Substitutions in a minibinder against a bacterial phosphotyrosine protein phosphatase I domain-containing protein

The target is a bacterial phosphotyrosine protein phosphatase I domain-containing protein.

Target sequence: MSKLLFICSRNKWRSLTAETVLNGVDGHEVRSAGTEPQARVRVTEGHIGWADVIFVMEKKHLRRMQEKFPHALSEKRVICLYIPDEYEYMNADLIQLLQAAVIEYMR

Starting binder sequence: QKSLEELQAEARKVVREFVAAVDDLQENGTTKAGLREARRLQKQLISLFHQIIAKLKEIEEANQ

Backbone model:
Amino acid sequence: MSKLLFICSRNKWRSLTAETVLNGVDGHEVRSAGTEPQARVRVTEGHIGWADVIFVMEKKHLRRMQEKFPHALSEKRVICLYIPDEYEYMNADLIQLLQAAVIEYMR
Amino acid sequence: QKSLEELQAEARKVVREFVAAVDDLQENGTTKAGLREARRLQKQLISLFHQIIAKLKEIEEANQ
């Protein structure tokens, strides 16, 4: 059982898909947020403090978070999945990639 | 023609390879070659998932 935070730019597609399909699975609690000002839900220090593991979709998301929250991230496990911005919300291929990768990382 | 079990085993192997490639990029720096490999493995996984889904549909149709 872990608290997982998924981050992309706008929190409309990639990270929101992860929250939707993974929350409650294997006892995990899953939240999602975005790095852009216009994101559906903008990432906050509260999200970072809450999370046991943070997944970002691209390195630019990690860099943006490091710039804004350098203290909060210094002791957090952050994993970049390198999943490009090619997927809409609930895309079947994206769902399979997220499920497979997260299961492997959380073994 | 691969069985469902063979496809699933292959997908698990490729997931482990993908995770290893991603870990290498994070620990040792993002390179163009490393990004190409991670993307190749993602595409390979997607292809395997499509084959698994197709196989499951064949089995379901055969059982109707």

All structures and effects on binding come from a structure prediction model, so they are plausible estimates rather than measurements.

Round 1 changes the binder's Leu25 to Tyr and Leu45 to Pro, and the variant ranks far lower than the starting design, which remains the baseline. Leu25, in the first helix, rests on target Tyr82, and Leu45, in the second, on target Leu97. The variant cannot be placed reliably. Proline may disrupt its helix and tyrosine may fit poorly, but this round does not separate them.

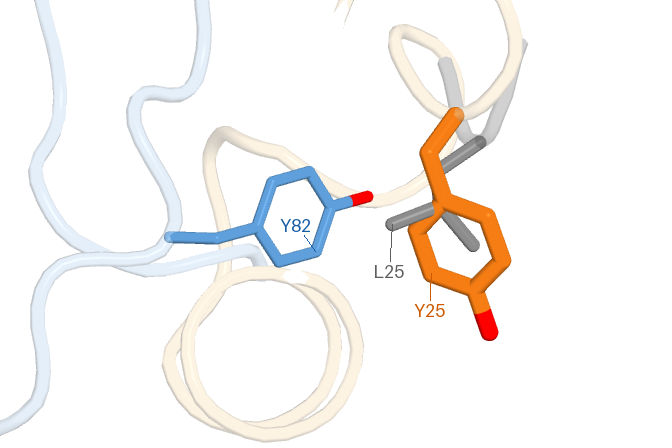
Leu25 to Tyr beside target Tyr82, overlaid on the baseline pose, with the old side chain gray, the new one orange and the target blue. Only one of the repeated predictions is pictured each time, with dashes for its possible hydrogen bonds; a bond that most other predictions lack is treated as absent in the text.

In round 2, Val22 to Ala gives a much poorer predicted binder. This first-helix valine lies against target Leu81 and Tyr82, and with alanine the model finds no convincing arrangement. In this background, the interface probably cannot spare that nonpolar bulk.

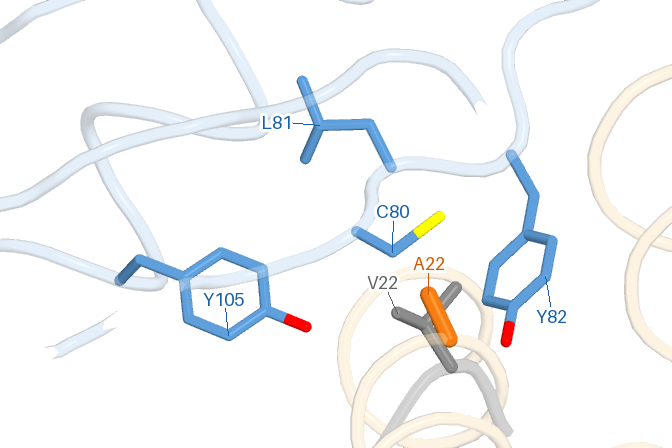
Val22 to Ala, with target Cys80, Leu81, Tyr82 and Tyr105.

Round 3, Arg39 to Val, ranks far lower. From the second helix, the arginine leans on target Pro84 and forms a salt bridge with Glu86. Valine has neither the reach nor the charge to do the same, which may be why the variant's position is uncertain.

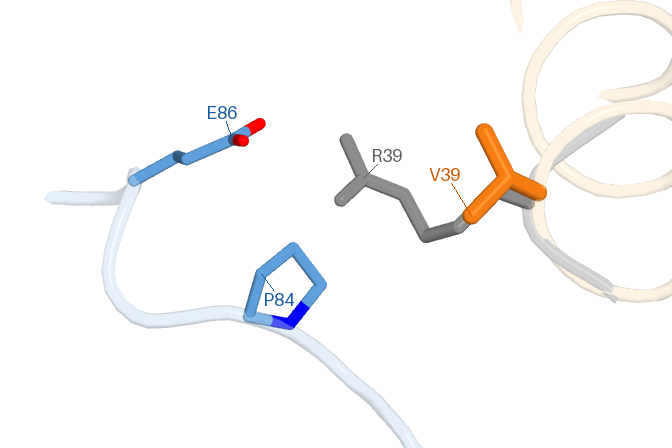
Arg39 to Val, overlaid on the baseline pose, with target Pro84 and Glu86.

Round 4 changes Leu25 to Met and ranks higher, becoming the baseline. Both side chains contact target Tyr82, while binder Gln26 loses a hydrogen bond to the backbone of target Cys80. Flexible, unbranched methionine may adapt better to the aromatic ring, although the contacts alone do not explain the gain.

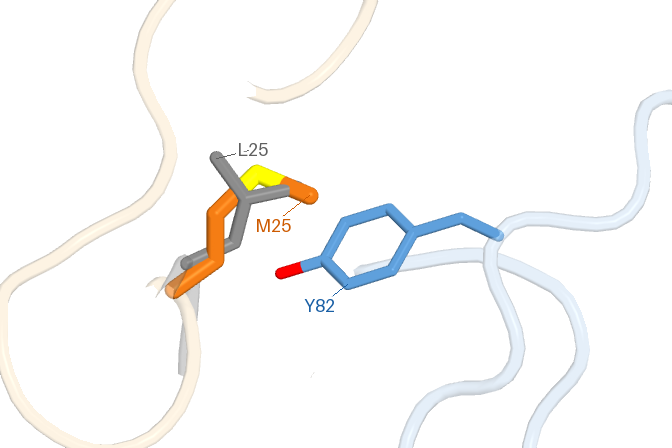
Leu25 to Met beside target Tyr82.

Met25 to Tyr, in round 5, makes a far poorer predicted binder. The methionine sits against target Tyr82, whereas the variant has no dependable placement. With no accompanying proline this time, the result suggests that a rigid ring at position 25 is itself a poor fit.

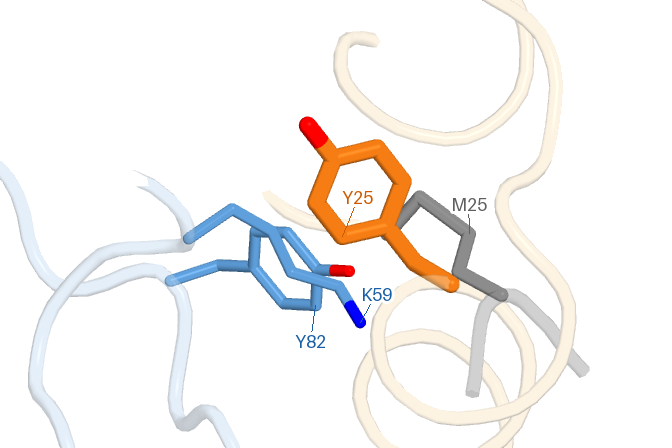
Met25 to Tyr, overlaid on the baseline pose, with target Lys59 and Tyr82.

Round 6 substitutes Leu35 to Gly and ranks lower. The leucine meets target Tyr82 from the second helix, and glycine keeps no consistent contact. Binder Phe18 gains a contact with target Leu81, and binder Thr30 with target Lys59, but these apparently do not offset the lost packing or glycine's tendency to loosen helices.

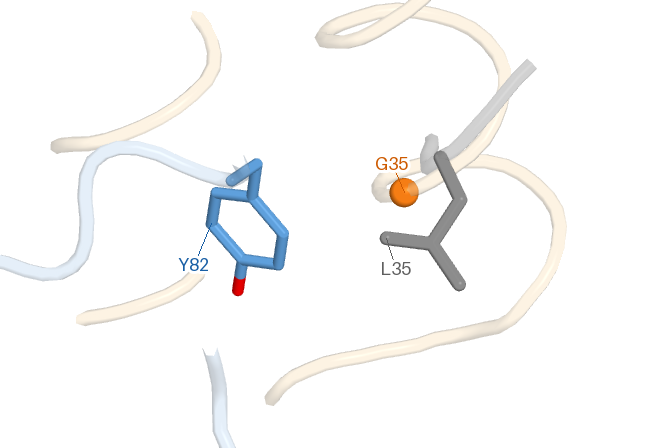
Leu35 to Gly beside target Tyr82.

In round 7, Ala38 to Val yields a better predicted binder and is carried forward. The alanine, in the second helix, makes no lasting contact, while valine just reaches target Leu81 and Tyr82. Its extra methyl groups plausibly fill a small gap beside this target loop.

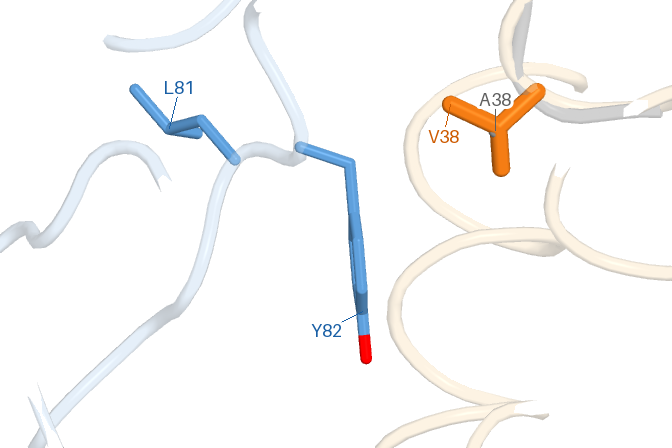
Ala38 to Val, with target Leu81 and Tyr82.

Round 8, Val22 to Tyr, ranks much lower. Valine contacts target Tyr82 in the baseline, and the variant does not settle into a credible complex. The space between the first helix and the target loop is probably too tight for a large ring here.

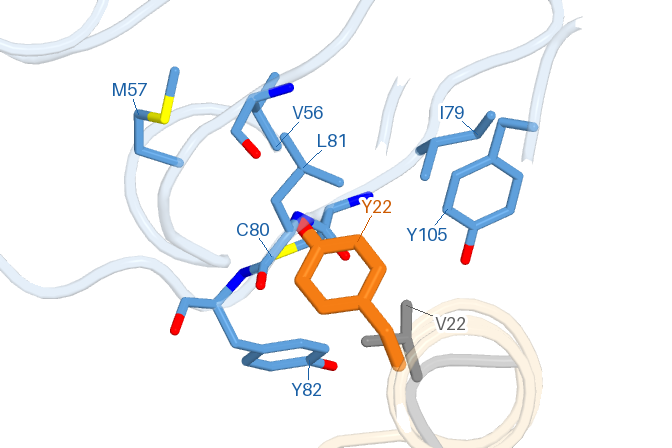
Val22 to Tyr, overlaid on the baseline pose, with target residues including Leu81, Tyr82 and Tyr105.

Round 9 changes Leu45 to Ile and leaves the ranking essentially unchanged, so leucine stays. Either residue lies against Leu97 in a target helix, suggesting that this nonpolar contact tolerates a different branching pattern.

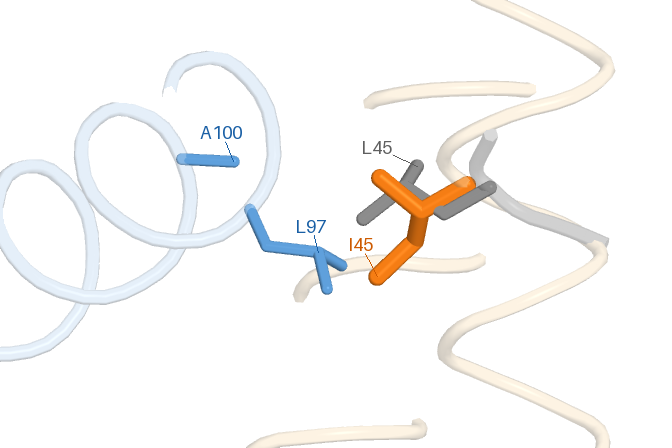
Leu45 to Ile, with target Leu97 and Ala100.

Round 10 repeats Met25 to Tyr, now alongside Val38, and ranks far lower. The modelled complex, in which methionine meets target Tyr82, again becomes unreliable. Val38 evidently does not make tyrosine easier to accommodate.

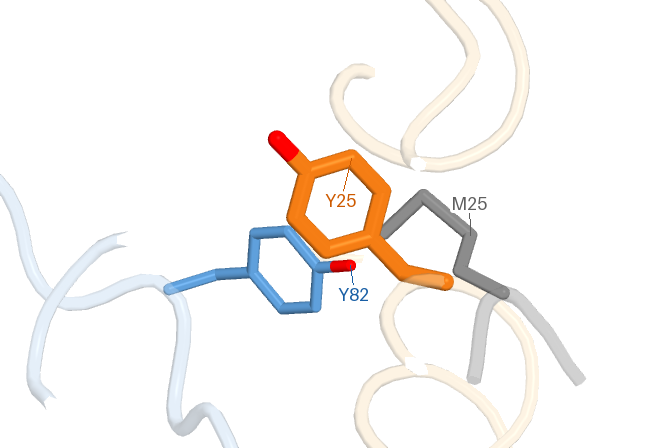
Met25 to Tyr, overlaid on the baseline pose, beside target Tyr82.

With Asp23 to Phe, round 11 produces a much poorer predicted binder. The first-helix aspartate lies against target Tyr105 and hydrogen bonds to it, whereas phenylalanine only grazes target Arg77 and Tyr105. New contacts from binder Phe18 to target Ala101 and from binder Val22 to Tyr105 do not compensate. The loss likely reflects the missing hydrogen bond, which a phenyl ring cannot replace.

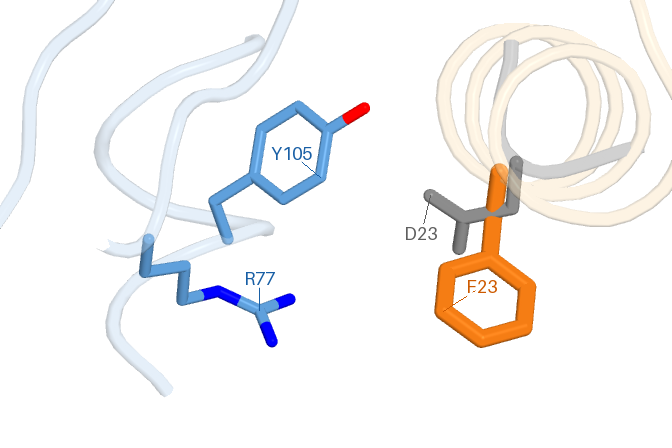
Asp23 to Phe, with target Arg77 and Tyr105.

Val15 to His ranks far lower in round 12. This first-helix valine fits against Ala100 and Glu104 on a helical part of the target, and the variant cannot be positioned with confidence. Histidine is larger and more polar, and may crowd a place where the helices approach closely.

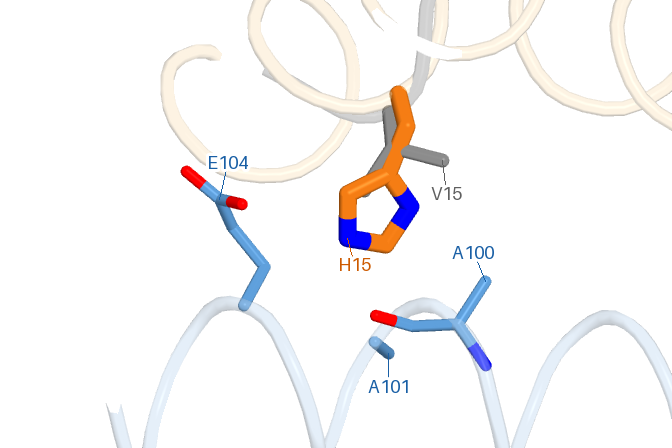
Val15 to His, overlaid on the baseline pose, with target Ala100, Ala101 and Glu104.

Round 13, Gln26 to Glu, ranks about level with the baseline and is not kept. Glutamine, in the first helix, hydrogen bonds to the backbone of Val78 in a target strand, while glutamate only brushes Val78 and target Lys59. Either the bond contributes little, or attraction to the lysine makes up for it.

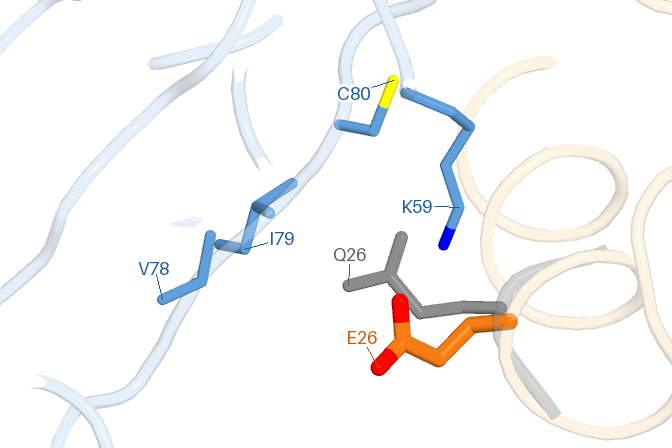
Gln26 to Glu, with target Lys59, Val78, Ile79 and Cys80.

Round 14 combines Phe18 to Trp with Val22 to Ala and ranks higher, so both enter the baseline. Phe18, in the first helix, only skims target Leu81 and Ala101. Tryptophan presses against target Ile83, Leu97 and Ala101 and hydrogen bonds to the Leu81 backbone, as its indole NH allows. Ala22 retains the contact with target Tyr82, and binder Gln26 gains one with target Ile79.

Val22 to Ala alone is strongly unfavorable in round 2, so the two substitutions may be complementary: tryptophan supplies bulk, and alanine, one helical turn away, leaves room for it. However, Trp18 is not tested alone and the baseline has also changed at positions 25 and 38, so neither substitution can take sole credit.

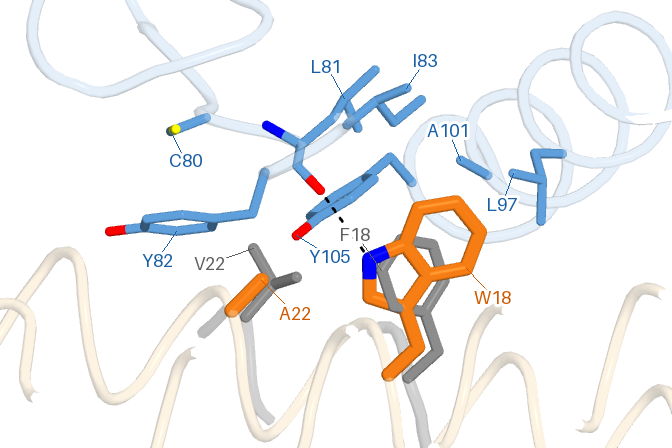
Phe18 to Trp and Val22 to Ala, with target residues including Leu81, Tyr82, Ile83, Leu97 and Ala101.

In round 15, Gln42 to Leu gives a comparable predicted binder, and glutamine is retained. Leucine preserves the second helix's contact with target Leu97 but gives up a hydrogen bond to the backbone of target Tyr82, and binder Phe49 loses contact with target Ala100. A more nonpolar partner for Leu97 may balance these losses.

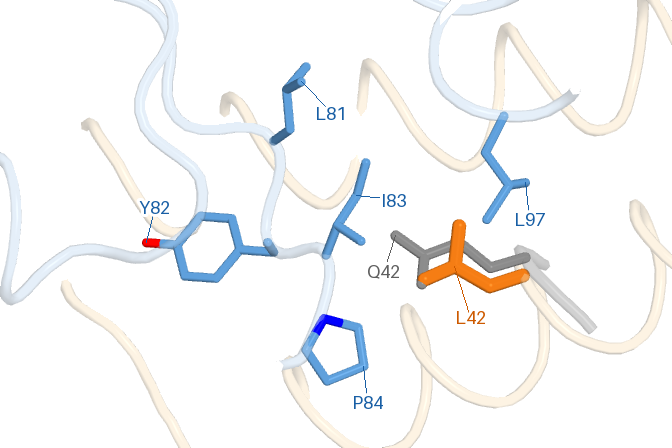
Gln42 to Leu, with target residues including Tyr82 and Leu97.

Round 16 pairs Met25 to Trp with Ile46 to Gly and ranks much lower. In the baseline, Met25 contacts target Tyr82, and Ile46, in the second helix, contacts target Asp93 and Leu97. No trustworthy complex emerges for the variant. Tryptophan may be too bulky, while glycine removes a packing side chain and may weaken the helix; either or both could be responsible.

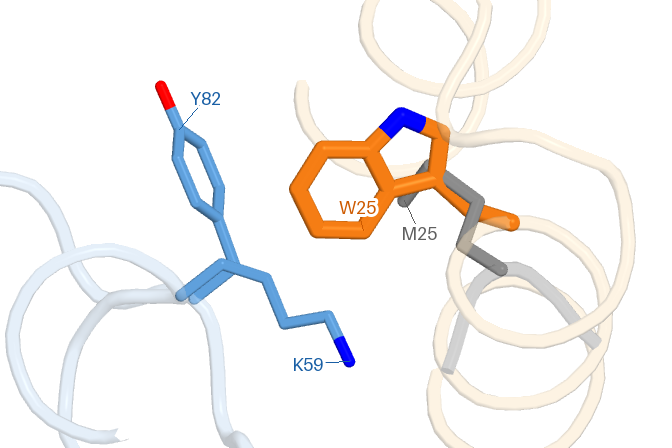
Met25 to Trp, with target Lys59 and Tyr82.

The best design overall is that of round 14, a far better predicted binder than the start, with a confidently modelled interface. It carries Phe18 to Trp, Val22 to Ala, Leu25 to Met and Ala38 to Val.

Final binder sequence: QKSLEELQAEARKVVREWVAAADDMQENGTTKAGLREVRRLQKQLISLFHQIIAKLKEIEEANQ

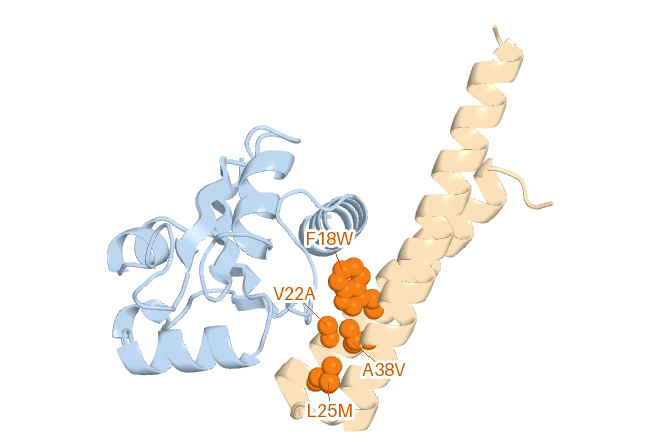
The final complex, with the target pale blue, the binder pale orange and the side chains that differ from the start as orange spheres.

The predictions favor a binder that surrounds the target loop at Leu81 to Ile83 with closely fitted nonpolar side chains. These are flexible methionine at binder position 25, leucine at 35, valine at 38, and tryptophan at 18 paired with alanine at 22. Against the target's helical surface, they favor compact valine at 15 and accept leucine or isoleucine at 45, with binder Ile46 and Phe49 extending the modelled packing.

Among polar contacts, the predictions favor keeping binder Asp23 for target Tyr105 and binder Arg39 for target Glu86, while the backbone hydrogen bonds made by binder Gln26 and Gln42 each appear replaceable. They disfavor the aromatic side chains tried at binder positions 15, 22, 23 and 25, alanine at 22 on its own in the starting design, and glycine at 35. Proline at 45 and glycine at 46 are also suspect, although each is tested only alongside another substitution.